Biochemist: Which surface of the target, a Pseudomonadota arsenate reductase, does this nanobody cover?

Target: MDKMLTIYGIKNCNTMKKAMVWLDQHNVAYDFHDYKKLNISEETLREWAGQVDWTVLLNKAGTTFRRLPQEDKEELTQEKAISLMEQHPSLIKRPVVAQGGKILSIGFKEEEYKKLF

Starting binder: EVQLVESGGGLVQPGGSLRLSCAASGFPLENRAMSWVRQAPGKGLEWIGRIFNLGITNYNPSLESLVTISRDNSKNTLYLQMNSLRAEDTATYYCARQAAYYGRLDYPYGMDVWGQGTTVTVSS

This is the structural model for those sequences.
């Protein structure tokens, strides 16, 4: 059974750089999954939403979310959010750290990483 | 289809320099930590150093002054520059990809893909 440690996100992002620098400096080997190069399936997003509330996965802070049509921003459901995140990877929180499909962390907090790794 | 292919080995005189290459296919090198490892005839594996996803390197302290690891992401190729070579540097040199199965590595080992190796002979 493959229990690969994967960090998901977008390469050109300050938070991603902080997380990856921390992991590299602390001798943690991982696979980087670039949402923009490799995309992410609705199946994977649905599996994640089974582990955490989908509202935790959705990045509302950036311009991508603000530029969505108002009807897309209203009355969000899990399936609507998953579809939006699959179409617009910038809407997915980053980093997501998972191992063997299990989410270990969302976002970067150094103290949380110290406990995990 | 993940493969690592080393090249650049050969015969070199003592005091000489050599740059080894490791061409990777099936994955972007920058997505994984990579190591160089060598094995002298009749000896065990000796870890040379590692380059991490963002380019931070660390080295075996006994070899640090002699080697430099670098990477060209556009060519998906890893390099090992070796200087001031001695007879004891005669070995088969391997590039290897660090496994990502655990959190923090206690030691620099734990490889999931190995190249076939390239042989360096340091002799007059």
């Amino acid at each position: 059974m493959d229990k690969m440690l994967t960090i998901y996100g977008i390469k050109n992002c300050n938070t991603m750089k902080k997380a990856m620098v921390w992991l590299d400096q602390h001798n943690v080997a991982y696979d980087f999954h670039d949402y923009k190069k490799l995309n992410i399936s609705e199946e994977t997003l649905r599996e994640w939403a089974g582990q955490v509330d989908w509202t935790v996965l959705l990045n509302k802070a950036g311009t991508t979310f603000r530029r969505l049509p108002q009807e897309d921003k209203e009355e969000l459901t899990q399936e609507k959010a998953i579809s939006l995140m699959e179409q617009h990877p910038s809407l997915i929180k980053r980093p997501v750290v998972a191992q063997g499909g299990k989410i270990l962390s969302i976002g970067f907090k150094e103290e949380e990483y110290k406990k995990l790794f | 289809e993940v493969q690592l292919v080393e090249s650049g080995g050969g015969l070199v005189q003592p005091g000489g320099s050599l740059r080894l290459s490791c061409a990777a296919s099936g994955f972007p090198l920058e997505n994984r930590a990579m190591s160089w490892v060598r094995q002298a005839p009749g000896k065990g594996l000796e870890w040379i150093g590692r380059i991490f996803n963002l380019g931070i390197t660390n080295y075996n302290p006994s070899l640090e002054s002699l080697v430099t690891i670098s990477r060209d992401n556009s060519k998906n190729t890893l390099y090992l520059q070796m200087n001031s070579l001695r007879a004891e540097d005669t070995a088969t040199y391997y590039c290897a990809r660090q496994a990502a199965y655990y959190g923090r590595l206690d030691y620099p080992y734990g490889m999931d893909v190995w190249g076939q190796g390239t042989t360096v002979t340091v002799s007059s």

Structural biologist: Mainly the target helix carrying Met20, Val21 and Asp24, and the following loop and strand through Phe32. Numbering is sequential along each chain, without an antibody scheme. All structures and binding effects here are computed, and none has been tested experimentally.

Biochemist: What happens when binder Phe52 goes to Ala?

Structural biologist: The ring, in CDR2, rests against target Asp24 and Asn27. Predicted affinity rises, making this variant the incumbent, the design that further swaps build on. Ala52 keeps the Asp24 contact, binder Arg50 now reaches both target residues, and binder Leu54 meets Asp24, although binder Leu105 loses a backbone hydrogen bond. Removing bulk probably lets the neighbors settle closer.

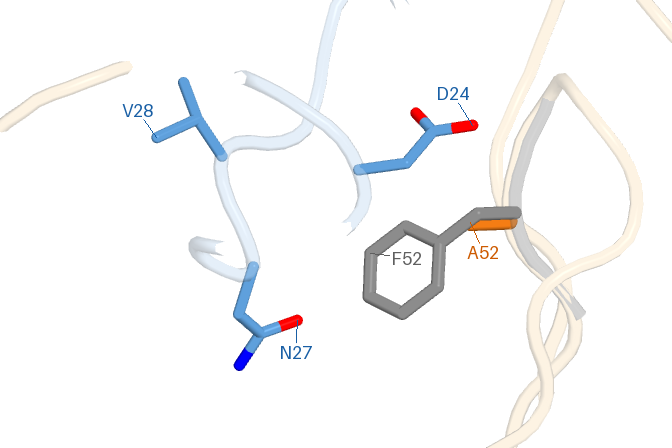
Binder Phe52 to Ala beside target Asp24 and Asn27, with the old side chain gray, the new one orange and target residues blue. The close-ups each come from a single predicted structure, whose polar contacts are dashed; the text goes by what most predictions agree on, which may be fewer bonds.

Biochemist: And binder Asn31 to Ser with Arg50 to Ser?

Structural biologist: Asn31 hydrogen-bonds to the backbone of target Phe32, and Arg50 to target Asp24 and Asn27. Predicted affinity falls. Ser31 retains only the backbone-to-backbone bond, Ser50 has no steady partner, and the binder shifts. Serine may be too short at either site.

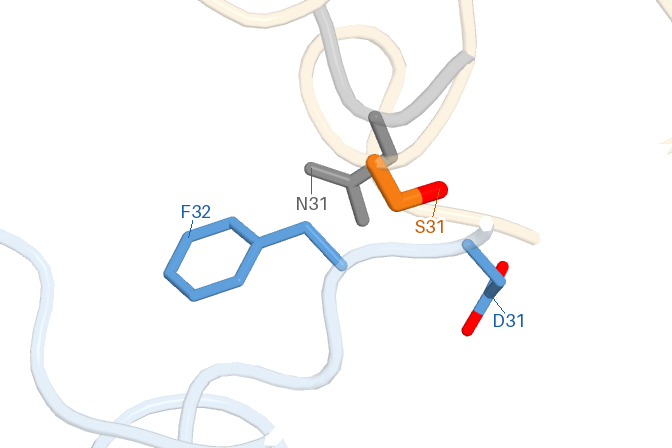
Binder Asn31 to Ser beside target Asp31 and Phe32.

Biochemist: What about binder Ala52 to Glu and Leu54 to His?

Structural biologist: Both touch target Asp24, and Leu54 also covers target Met20 and Val21. Predicted affinity is much lower, and no reliable binding arrangement emerges. Glutamate might repel Asp24, while polar histidine might suit the greasy patch poorly.

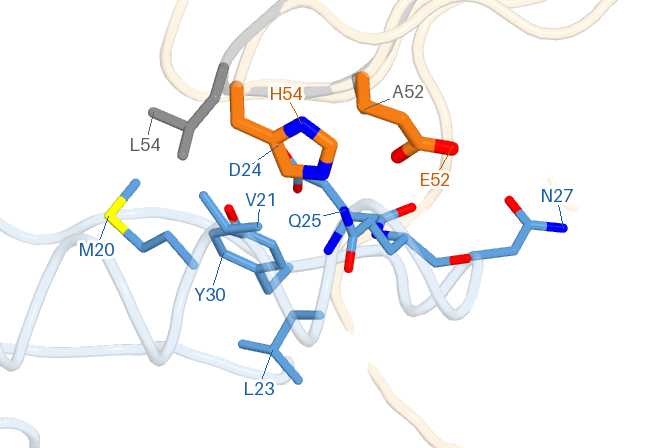
Binder Ala52 to Glu and Leu54 to His, overlaid on the incumbent's pose near target Met20, Val21 and Asp24.

Biochemist: In the binder's CDR3, how does Tyr101 to Thr fare?

Structural biologist: Tyr101 lies against target Lys3 and Gln99. With threonine, predicted affinity is lower. Thr101 only grazes the target, and neighboring binder Tyr102 loses hydrogen bonds to target Gln99 and Phe117. In this incumbent, the ring may help position the loop.

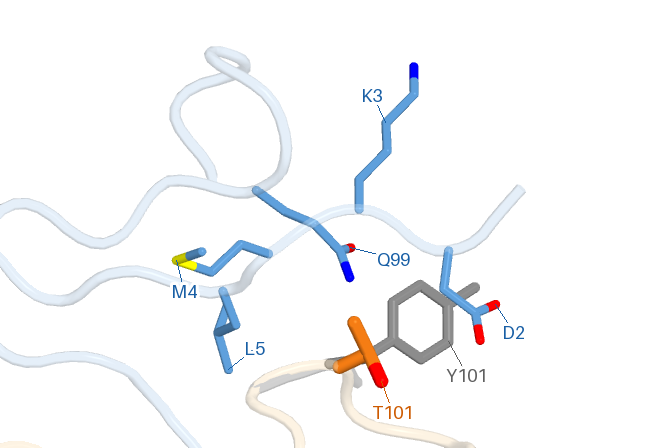
Binder Tyr101 to Thr near target Lys3, Met4 and Gln99.

Biochemist: Suppose the binder takes Arg32 to Lys and Gly55 to Ala?

Structural biologist: Arg32 forms a salt bridge with target Asp31, while Gly55 brushes target Asp24. Predicted affinity falls sharply, and the binder's placement becomes uncertain. Lysine keeps the charge but lacks arginine's flat, forked hydrogen-bonding group, and alanine restricts the backbone more than glycine. Either could matter.

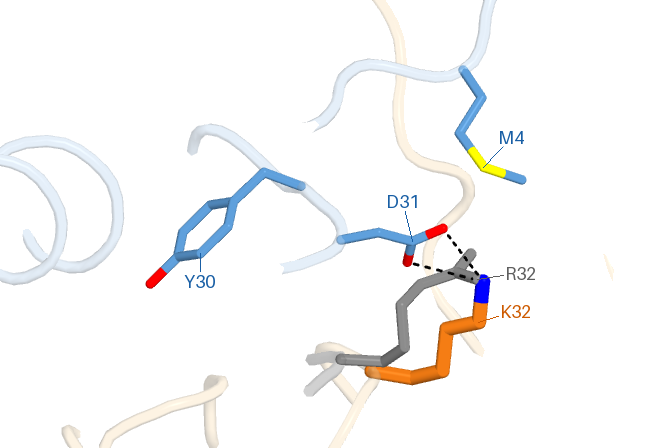
Binder Arg32 to Lys near target Tyr30 and Asp31.

Biochemist: What do binder Ala33 to Met and Leu54 to Met do?

Structural biologist: Ala33 has no lasting contact, and Leu54 sits on target Met20, Val21 and Asp24. Predicted affinity is higher, so both swaps join Ala52 in the incumbent. Met33 reaches target Asn27 and Ala29, while Met54 preserves leucine's contacts. Filling unused space plausibly outweighs some contacts lost elsewhere, including binder Tyr101 against target Gln99, though the swaps' contributions cannot be separated.

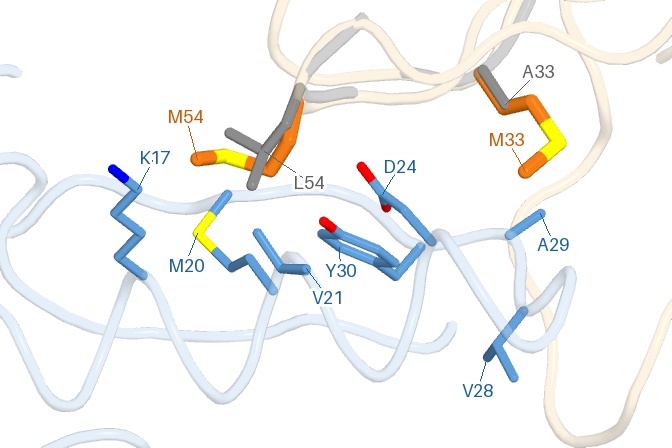
Binder Ala33 to Met and Leu54 to Met with target Met20, Val21, Asp24 and Ala29.

Biochemist: How about binder Ala52 to Phe with Met54 to Tyr?

Structural biologist: Both residues lie on the target helix, sharing Asp24. Predicted affinity falls steeply. Phe52 regains target Asn27 and Tyr54 reaches target Lys17, but Tyr54 no longer packs against Asp24, and binder Met33 loses Asn27. The rings may prevent a close fit.

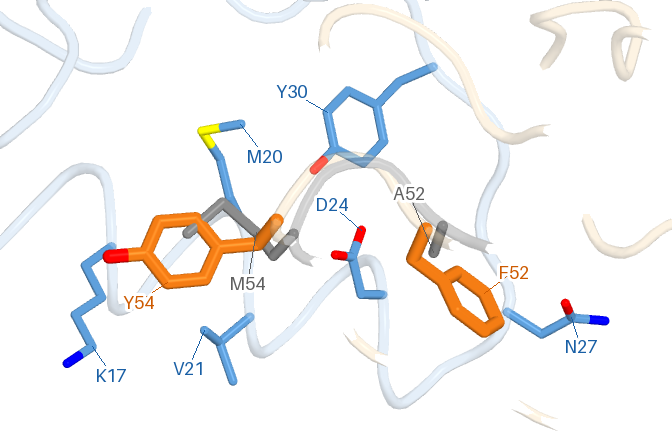
Binder Ala52 to Phe and Met54 to Tyr with target Lys17, Met20, Asp24 and Asn27.

Biochemist: And binder Arg32 to Asn with Tyr102 to Trp?

Structural biologist: Arg32 pairs with target Asp31, and Tyr102 nestles among target Gln99, Leu104 and Phe117. This variant's predicted affinity is far lower. Asn32 offers Asp31 a hydrogen bond in place of the salt bridge, and Trp102 lies against target Val28 and Phe117. Losing the charge pair is a likely cost, though the larger ring may contribute.

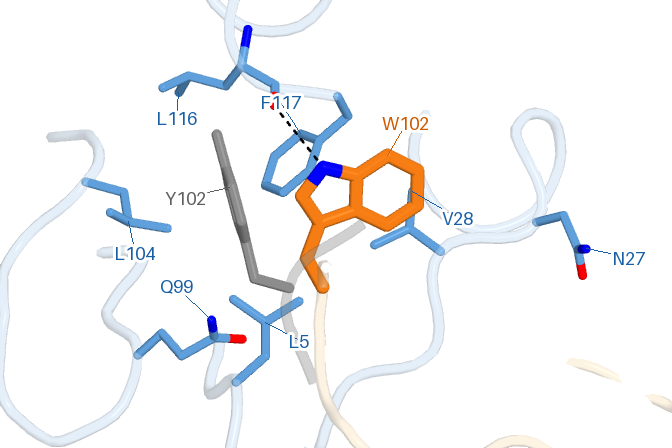
Binder Tyr102 to Trp among target Val28, Gln99, Leu116 and Phe117.

Biochemist: What follows from binder Met33 to Tyr and Tyr102 to Ala?

Structural biologist: Met33 touches target Asn27 and Ala29; Tyr102, besides its packing, hydrogen-bonds to the backbone of target Leu116. Predicted affinity falls. Tyr33 adds hydrogen bonds to target Leu23, Asp24 and Val28, but Ala102 hardly reaches the target. Those additions may not repay the loss of the ring at 102.

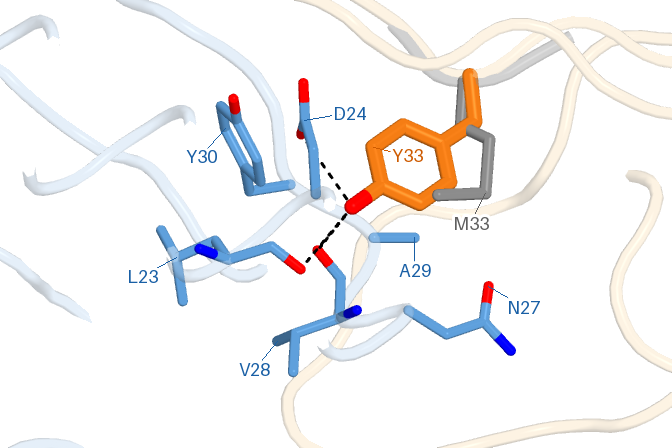
Binder Met33 to Tyr beside target Leu23, Asp24, Asn27 and Val28.

Biochemist: What of binder Arg32 to Lys with Tyr101 to Asn?

Structural biologist: Arg32 holds target Asp31, whereas Tyr101 now only skims the area around target Lys3 and Gln99. Predicted affinity is much lower, with no dependable pose to inspect. A disturbed salt bridge is my guess, but Asn101 could also alter its loop.

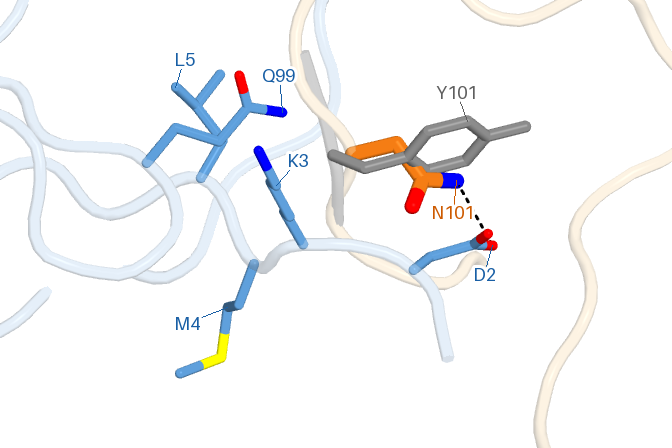
Binder Tyr101 to Asn near target Lys3, Leu5 and Gln99.

Biochemist: And binder Arg32 to Lys with Gly103 to Ala?

Structural biologist: Arg32 has that same salt bridge, and Gly103 lightly touches target Val28. Predicted affinity falls a long way, leaving the contacts unclear. Lys32 recurs in these heavy losses, suggesting that charge alone cannot replace arginine, although a second swap always accompanies it.

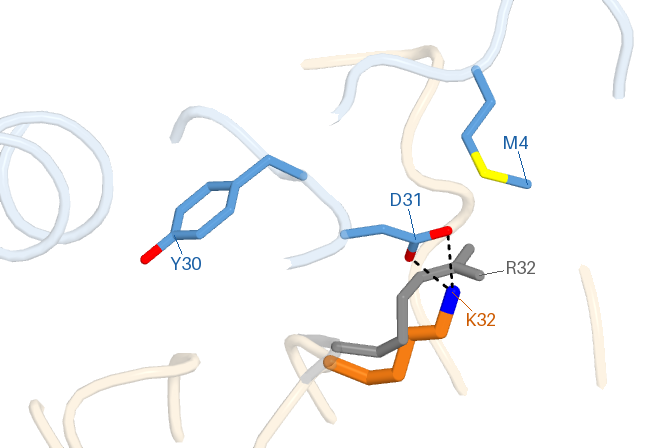
Binder Arg32 to Lys with target Met4, Tyr30 and Asp31.

Biochemist: How do binder Asn53 to Phe and Met54 to Asp fare?

Structural biologist: Asn53 hydrogen-bonds to target Asp24 and Tyr30, while Met54 covers target Met20, Val21 and Asp24. Predicted affinity is far lower, and the binder finds no convincing position. Aspartate would put negative charge on a hydrophobic patch beside another acid, and phenylalanine might crowd its site.

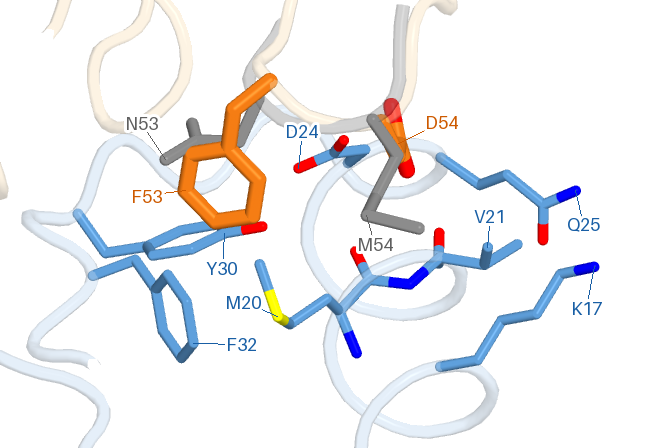
Binder Asn53 to Phe and Met54 to Asp, overlaid on the incumbent's pose near target Met20, Asp24 and Tyr30.

Biochemist: What about binder Asn53 to Pro alone?

Structural biologist: Asn53 bonds through its backbone to target Asp24 and through its side chain to the backbone of target Tyr30. Predicted affinity is essentially unchanged, and the incumbent stays. Proline loses both bonds but still leans on Tyr30. The contacts don't explain the tie; perhaps a stiffer loop compensates.

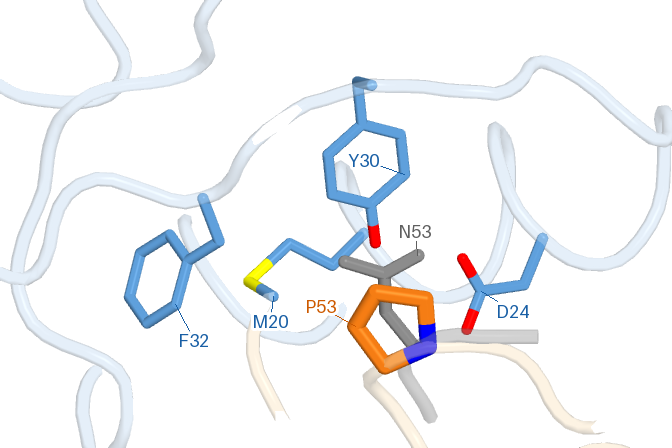
Binder Asn53 to Pro beside target Asp24 and Tyr30.

Biochemist: And binder Met54 to Asp with Gly55 to Ser?

Structural biologist: Met54 covers the target helix's hydrophobic patch, and Gly55 just meets target Asp24. Predicted affinity falls sharply, without a trustworthy pose. Both variants carrying Asp54 fit the idea that an acid is unwelcome here, though losing glycine's flexibility could also hurt.

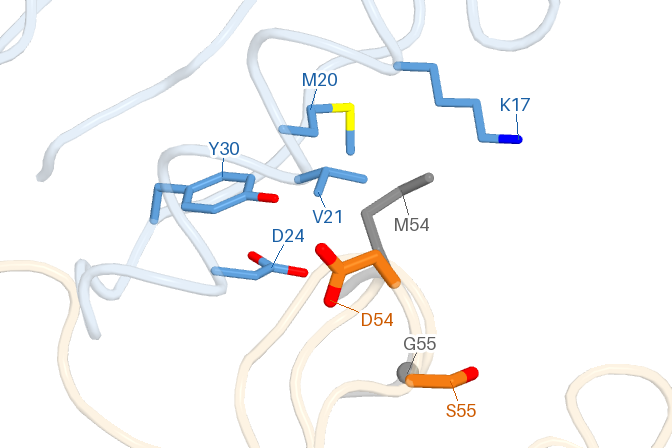
Binder Met54 to Asp and Gly55 to Ser, overlaid on the incumbent's pose near target Met20, Val21 and Asp24.

Biochemist: What happens with binder Asn58 to Lys and Tyr101 to Thr?

Structural biologist: Both make only glancing contacts, Asn58 with target Asn27 and Tyr101 around target Lys3 and Gln99. Predicted affinity rises, and this variant becomes the incumbent. Lys58 hydrogen-bonds to Asn27 and the backbone of target Gln25, while Thr101 stays peripheral. Binder Arg50 regains its bond to target Asp24, though binder Met33 loses Asn27. Lysine's reach may explain the gain. Threonine lowered predicted affinity earlier, but may cost less now that the tyrosine it replaces is only loosely engaged.

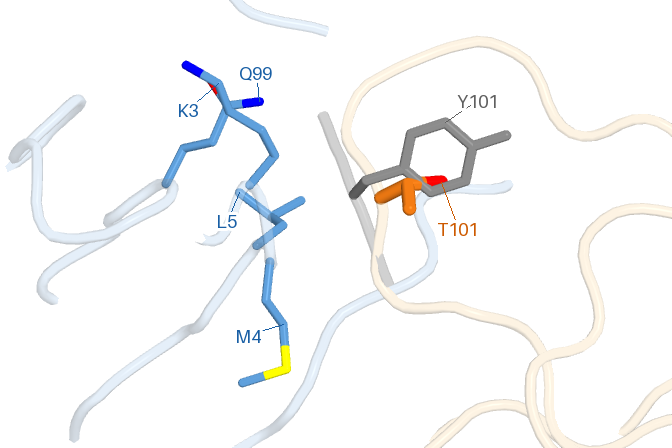
Binder Tyr101 to Thr beside target Lys3, Leu5 and Gln99.

Biochemist: Which design comes out best overall?

Structural biologist: This incumbent, carrying Ala33 to Met, Phe52 to Ala, Leu54 to Met, Asn58 to Lys and Tyr101 to Thr. Its predicted affinity is far higher than the starting binder's, and its interface is modeled with confidence.

Final binder: EVQLVESGGGLVQPGGSLRLSCAASGFPLENRMMSWVRQAPGKGLEWIGRIANMGITKYNPSLESLVTISRDNSKNTLYLQMNSLRAEDTATYYCARQAATYGRLDYPYGMDVWGQGTTVTVSS

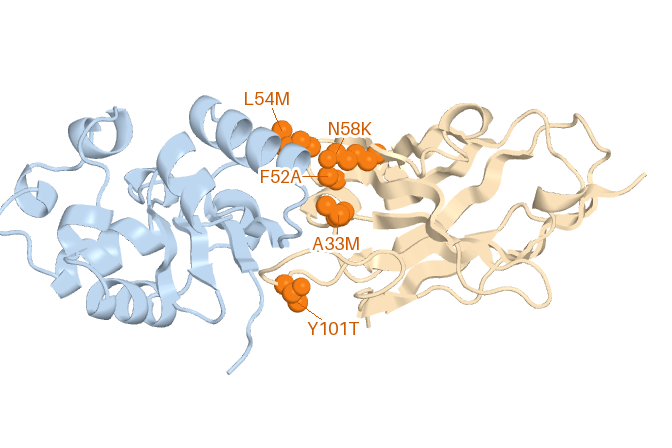
The final complex, with the target pale blue, the binder pale orange and side chains that differ from the start as orange spheres.

Biochemist: So what does this target want from a binder?

Structural biologist: Along the target helix, the predictions favor a small binder residue at 52 against target Asp24, and a flexible hydrophobic one at 54 over target Met20 and Val21. They favor long hydrogen-bond donors, binder Arg50 and Lys58, around target Asn27, with binder Met33 against target Ala29. On the strand, binder Arg32 pairs with target Asp31, and binder Asn31 bonds to target Phe32. In CDR3, binder Ala100 bonds to the backbone of target Leu5, and binder Tyr102 supplies a ring beside target Phe117.

The predictions disfavor variants that put acids or paired aromatic rings at binder positions 52 and 54, shorten Asn31 and Arg50, or replace Arg32, Tyr102, Gly55 or Gly103. Most of that evidence comes from paired swaps, so the clearest single lesson is to keep binder position 52 small.